The target was a GNAT family N-acetyltransferase from Bacteroidota.

Target sequence: MSLEIKTISSQQTLSVRHPILRKGRPIESCYFKGDDLKETFHLGAFNKEEIIGVISCYLSNGIHFTNGVNYQIRGVAVLEKFQKKGIGKALMLKTEKTLRTSNCNFVWLNARVNANEFYTKLQYEPIGSIFDVPEIGNHQCFFKKLN

Starting minibinder sequence: MSFEDELFERLDAGMTKEEALAFLEENASEDMPDYAFLQFLIQEYFFDENGKYIPEAKEMYEEIKNLDFDEQ

Predicted starting complex, target first:
């Protein structure tokens, strides 16, 4: 396969978000708040011309950051056929590279607690309390200083 | 010697980005689980802005190559 990661529109995320993150739900559940804001960007992983993975990144302080330019990652997804090939890792690393050129101070995300090893090995640190998301499970905010 | 061992040995010896991508294409099976990720790393991460190989690249690759997380 030939992997390329490039900027995409919010609409282009739907073909990956829907089957992976919102399977069996209306397509409207795949629209995330802030998807079309100027400061928001989306990256797509392509195998030739086929979009096979997505990630989205939003200007947001969340509850833990108060100063500077900070971004939240959401909507990391890779089509089932292409999973376990490092595409999610590649999307994360490319996002960080993009954010370093954007004067981003902290990047953060909310993840299930079972993802701790993955994010720790990407040099993210936990912050704040573990919190429960009903029907999904315990979550933790992870962050990384970029600049 | 494995493909990966030879790749990193040649990188330490001065292999360029373009040579590394060609080496990957010519010597690795596209079915190997890490092909796409290694291609991405060679293209985007193994070399600094002056085209110089980053020696820490092997350690980074080894720490995360077997981790996968494809949805969040």

All structures were predicted, and each effect was inferred by comparing the modelled interfaces, so nothing was measured.

The first mutant, K65→W/D70→H, was predicted to be highly detrimental to binding, and the starting design remained the running best. Binder D70 had paired its backbone with target V78, rested against V78 and Q83, and hydrogen-bonded to the backbones of K84 and G88. The backbone of binder K65 had bonded to target K89. The mutant could not be placed reliably on the target, and the loss could not be assigned to either replacement.

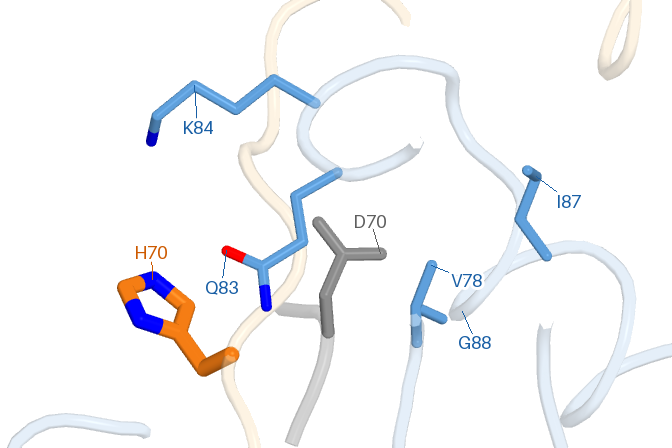
D70→H overlaid on the earlier design's pose near target V78, Q83, K84 and G88, with the old side chain gray, the new one orange and target residues blue. Throughout, dashed lines are the polar contacts of just the one model drawn; only those that persist from model to model count as bonds in the text.

Adding E44→R/D70→H to the binder was expected to make binding much weaker, and no dependable complex emerged. Binder E44, on helix 3, had formed salt bridges with target K94 and K97. Arginine would face these lysines with a like charge, although D70→H, shared with the previous mutant, might have been enough to cause the loss.

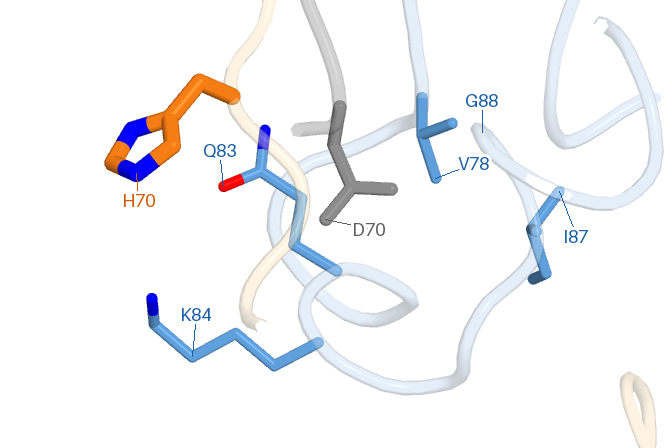
D70→H overlaid on the earlier design's pose, beside target V78, Q83, K84, I87 and G88.

Against the target, L67→W/D70→N made for a far worse predicted binder, with no well-defined binding mode. In the binder's C-terminal loop, L67 had lain against target E117, F118 and K121. Tryptophan may have been too bulky there, or asparagine may have suited the target backbone less well than a charged aspartate.

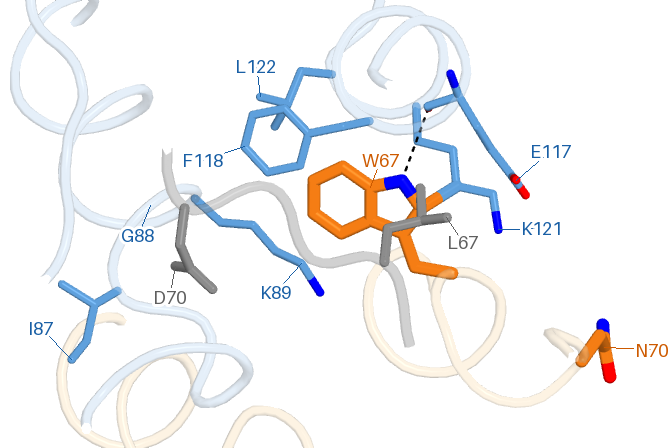
L67→W/D70→N with target G88, K89, E117, F118 and K121.

Once F40→K was introduced, the modelled interaction weakened sharply and the binder's position became uncertain. From helix 3, F40 had contacted target I5, A90, L93 and K94. Lysine probably failed because it brought a positive charge onto a mostly nonpolar patch, next to another lysine.

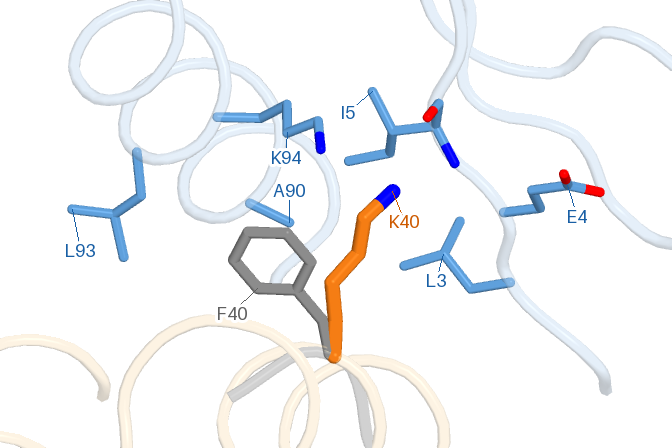
F40→K overlaid on the earlier design's pose, among target I5, A90, L93 and K94.

In terms of predicted binding, K65→E made the binder far inferior to the running best, leaving no credible docked arrangement. Binder K65 had engaged target K89 only through its backbone, which glutamate also has, so the contacts did not explain the result.

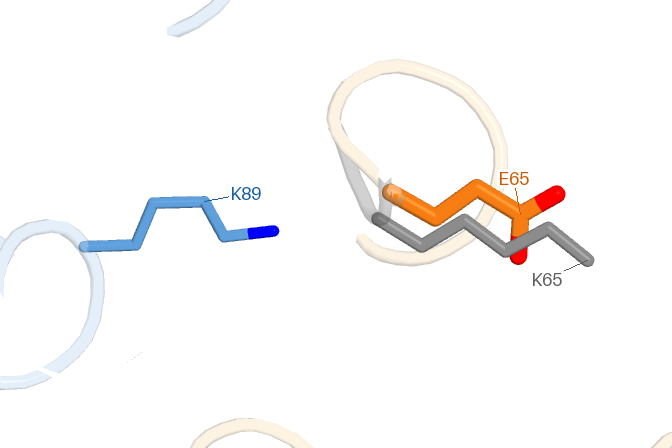
K65→E beside target K89.

For binding to the target, Q39→A/E44→L was computed to be strongly detrimental, and the complex was poorly defined. Binder Q39 had hydrogen-bonded to the backbone of target L3. Alanine could not supply that bond, nor could leucine keep the salt bridges to target K94 and K97. Either loss may have mattered.

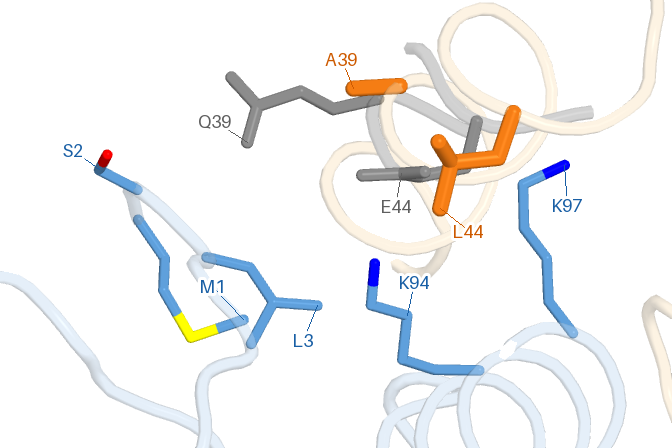
Q39→A/E44→L with target M1, S2, L3, K94 and K97.

Adding F37→K/E44→Q was predicted to weaken binding greatly, with no clear placement of the binder. On helix 3, F37 had covered target G86, K89, A90 and L93. The pair put a positive charge near target K89 and removed the negative one facing K94 and K97, both plausibly unfavorable on this lysine-rich helix.

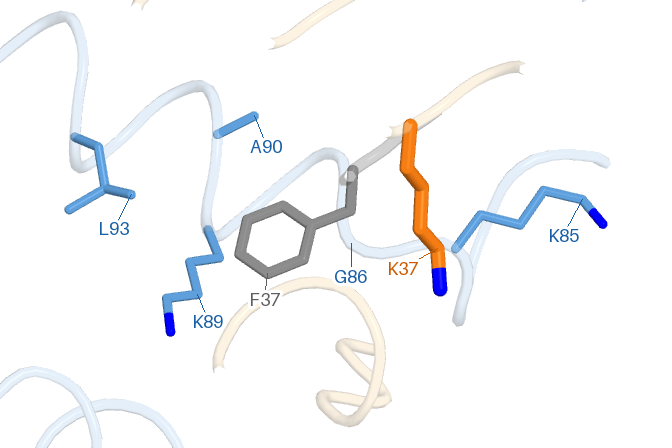
F37→K against target K85, G86, K89, A90 and L93.

L41→Y/L67→E made for a worse binder in the prediction. Binder L41 had only grazed target L93, whereas tyrosine settled against it. Binder E67 kept the contacts with target F118 and K121 and added a salt bridge to K121, but no longer touched E117. The new contacts evidently did not offset the cost of the pair.

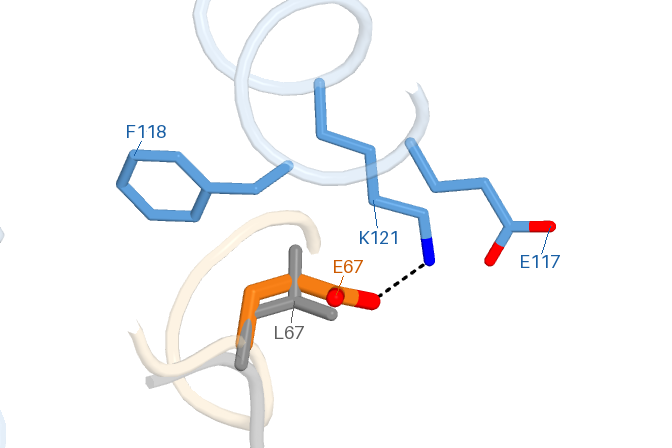
L67→E with target E117, F118 and K121.

Once I64→L was introduced on binder helix 4, the predicted interaction strengthened, and this mutant became the running best. Leucine kept the backbone hydrogen bond to target K89 and the packing against K121 and L122, but no longer leaned on K89. Binder D34 gained a salt bridge to that lysine, and binder F69 traded target A115 for V76 and G88. Hydrogen bonds from binder K65 to target K89 and from binder D68 to target G86 were lost. Moving the side-chain branch away from the backbone may have let neighboring segments fit better.

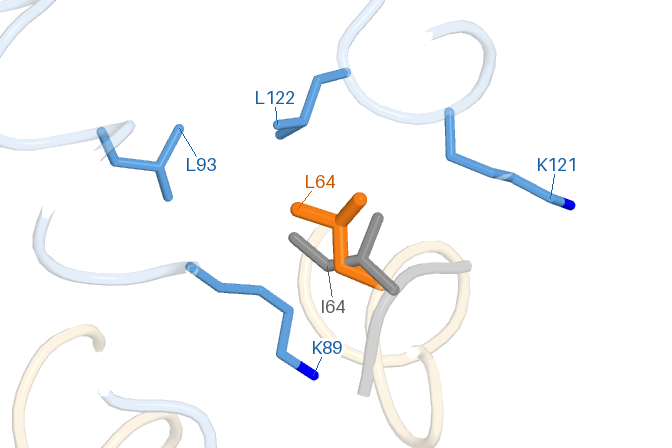
I64→L among target K89, L93, K121 and L122.

In modelled binding, E44→Y/D70→N left the binder far inferior to the new running best. Y44 retained a backbone hydrogen bond to target K97 but neither salt bridge. N70 left target V78, Q83 and K84 for the backbone of N114, while binder F69 lost target M92 and Y119, and binder Q72 lost its backbone pairing with target V76. The C-terminal loop thus appeared to have slipped from its site.

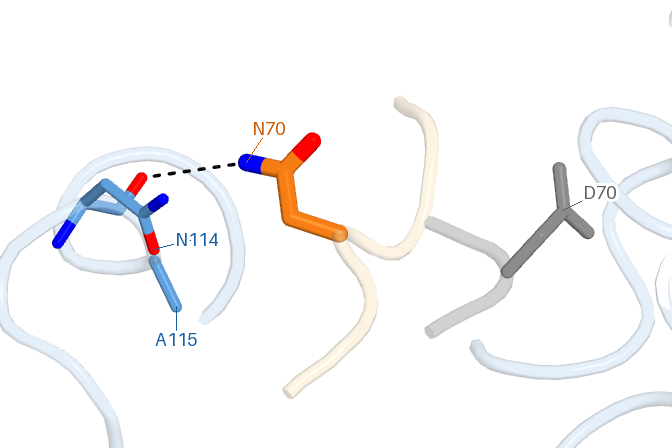
D70→N near target N114 and A115, with the old binder overlaid on the new pose.

F37→D was predicted to be severely detrimental to binding, and gave no trustworthy complex. In the running best, F37 had paired its backbone with target K85 and covered G86, K89, A90 and L93. Aspartate failed despite the nearby lysines, suggesting that nonpolar coverage mattered more here than complementary charge.

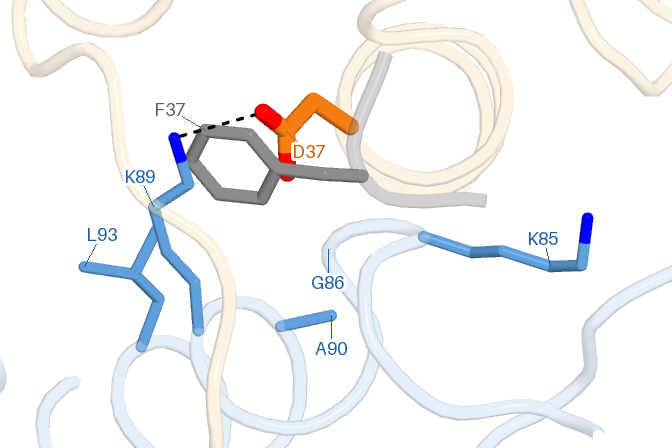
F37→D with target K85, G86, K89, A90 and L93.

Adding F40→N/L41→F was expected to make binding far weaker, and the mutant found no definite site. Asparagine removed the ring that had lain on target I5, A90, L93 and K94. A new ring at binder position 41, which had only skimmed target L93, apparently could not compensate.

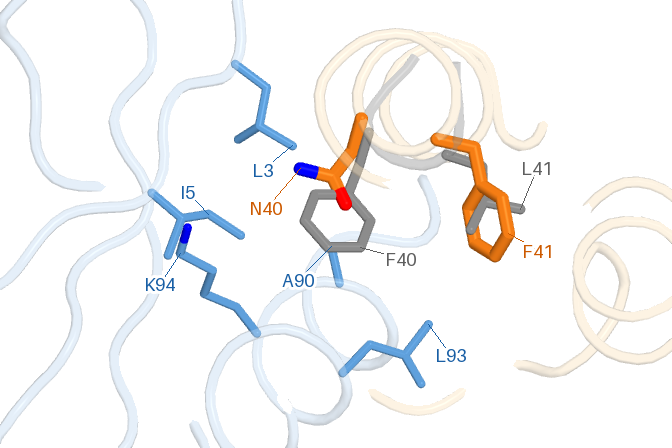
F40→N/L41→F with target L3, I5, A90, L93 and K94.

Against the target, F69→L/Q72→E made for a better predicted binder, and both replacements joined I64→L in the running best. L69 kept target F118 and Y119 while giving up V76, G88 and M92. E72 lost a backbone bond to target G75 but preserved the contacts with V76, A111 and Y119, adding packing against Y119 and a hydrogen bond to the R112 backbone. Elsewhere, binder M60 reached target L93, while binder F37, L67 and D70 lost packing against target A90, F118 and V78, respectively. A better-seated terminus might explain the gain, but neither replacement was tested alone.

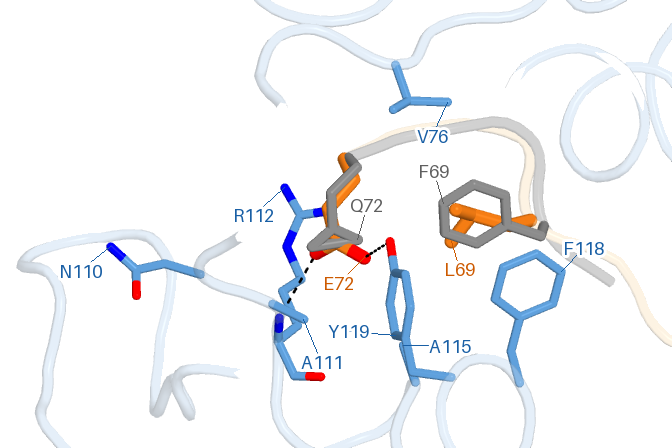
F69→L/Q72→E among target V76, A111, R112, F118 and Y119.

Once F37→M/L64→M was introduced, the computed interaction weakened greatly, and no reliable arrangement remained. Binder F37 had rested on target G86, K89 and L93, and binder L64 on target K121 and L122. Methionine is nonpolar but flexible, so shape probably mattered at one or both sites.

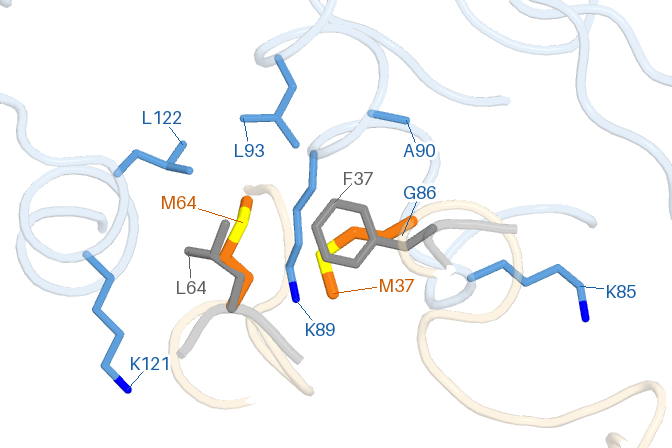
F37→M/L64→M with target G86, K89, L93, K121 and L122.

In terms of expected binding, F37→M/L67→Q fell far below the running best and could not be docked with confidence. The ring facing target K89 and L93 was again removed, and a polar amide replaced the leucine lying along target E117 and K121. The shared F37→M was a possible cause of this loss and the previous one, but was not isolated.

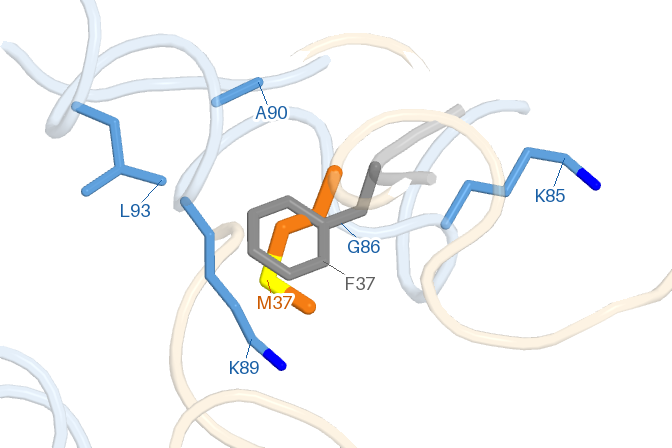
F37→M beside target K85, G86, K89, A90 and L93.

For predicted binding, F37→D/D68→L was highly detrimental, leaving the binder's location unresolved. Binder D68 had touched target K84 and hydrogen-bonded to the G86 backbone, a bond that a leucine side chain cannot form. Because F37→D had already failed alone, this mutant revealed little about position 68.

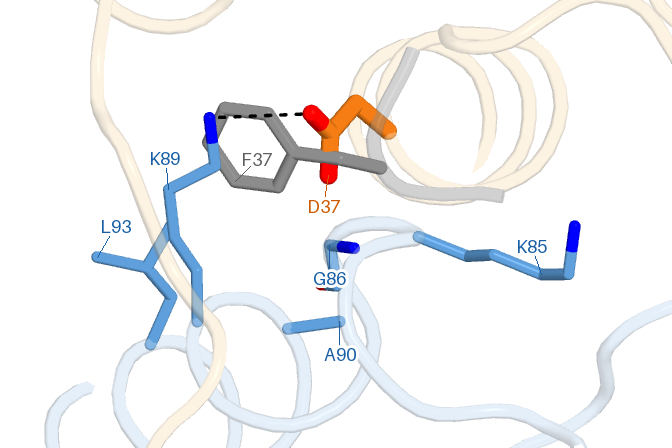
F37→D facing target K85, G86, K89, A90 and L93.

Adding L67→E alone was predicted to make binding weaker. Glutamate kept the backbone bond to target K89 and formed a salt bridge with K121, but again lost E117. Binder F37 regained target A90, and binder D68 exchanged its contact with target K84 for new ones with G86 and G88. Repulsion from target E117, or the loss of leucine's nonpolar surface, may have outweighed the salt bridge.

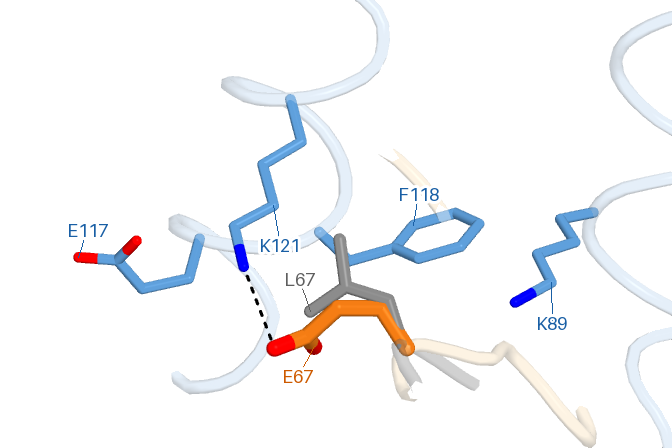
L67→E with target K89, E117, F118 and K121.

A36→L/E63→K made for a better binder in the model, and both replacements were carried forward. On helix 3, A36 had contacted only target K85, whereas leucine also reached M1, S2 and L3. Binder residue 63 merely brushed target K121 and Q123, both before and after. Binder F37 recovered target A90, while binder Q39 lost a hydrogen bond to target M1 and binder M60 lost target L93. The wider reach of leucine offered a plausible explanation, although the charge reversal could also have contributed.

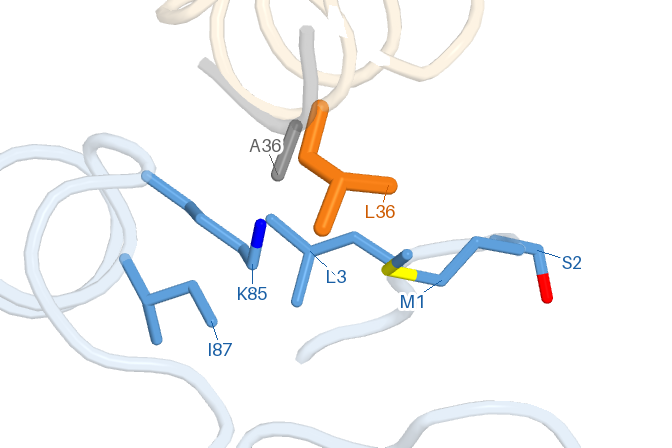
A36→L with target M1, S2, L3, K85 and I87.

In terms of predicted binding, F37→Q/L67→K was far inferior to the running best and yielded no convincing complex. Glutamine replaced the ring on target K89, A90 and L93, and lysine replaced the leucine on target E117, F118 and K121. Reduced nonpolar packing at either site could have been responsible.

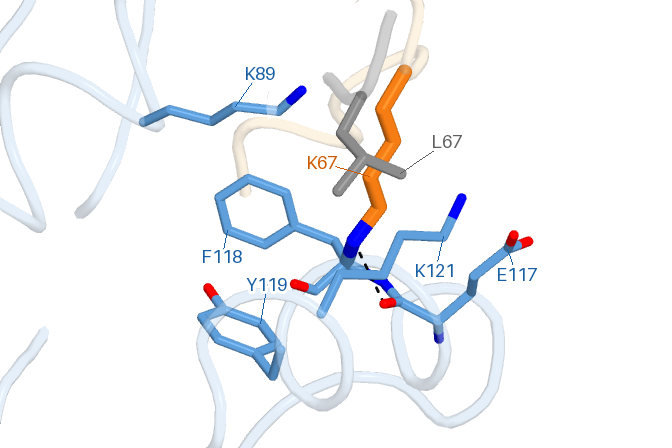
L67→K among target K89, E117, F118, Y119 and K121.

The best design overall carried A36→L/E63→K/I64→L/F69→L/Q72→E. Its interface was modelled with confidence, and it was predicted to bind far better than the starting design.

Final sequence: MSFEDELFERLDAGMTKEEALAFLEENASEDMPDYLFLQFLIQEYFFDENGKYIPEAKEMYEKLKNLDLDEE

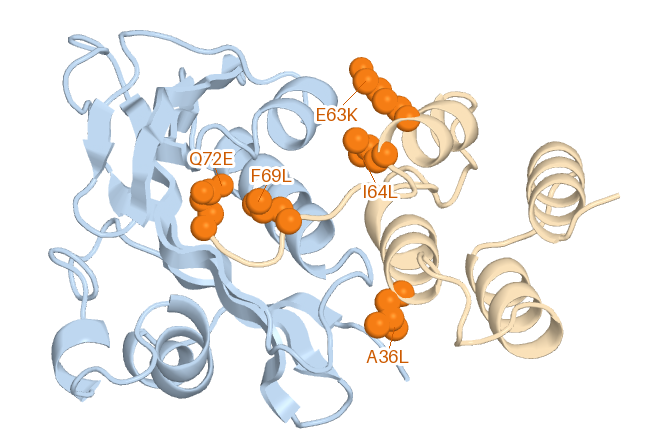
The whole final complex, with the target pale blue, the binder pale orange and side chains that differ from the start as orange spheres.

Taken together, the predictions favored a binder that gripped the target with both helix 3 and its C-terminal segment. On helix 3, they favored aromatic rings at F37 and F40 over target A90 and L93, and an acid at E44 opposite target K94 and K97, although E44 was only ever replaced alongside another residue. Binder L36 extended the nonpolar contact to the target's N-terminus, and binder D34 paired with target K89.

Toward the C-terminus, the favored design had leucines at binder positions 64, 67 and 69, along the target helix spanning E117 to L122. The acidic binder residues D70 and E72 paired their backbones with target V78 and V76 and made further hydrogen bonds to the target backbone. Support for L36, K63, L69, D70 and E72 came only from double mutants.

The predictions disfavored every mutant that replaced binder F37, F40, E44, K65, L67 or D70. In particular, they argued against trading a nonpolar contact for an acid simply because a target lysine lay nearby, as at binder positions 37 and 67.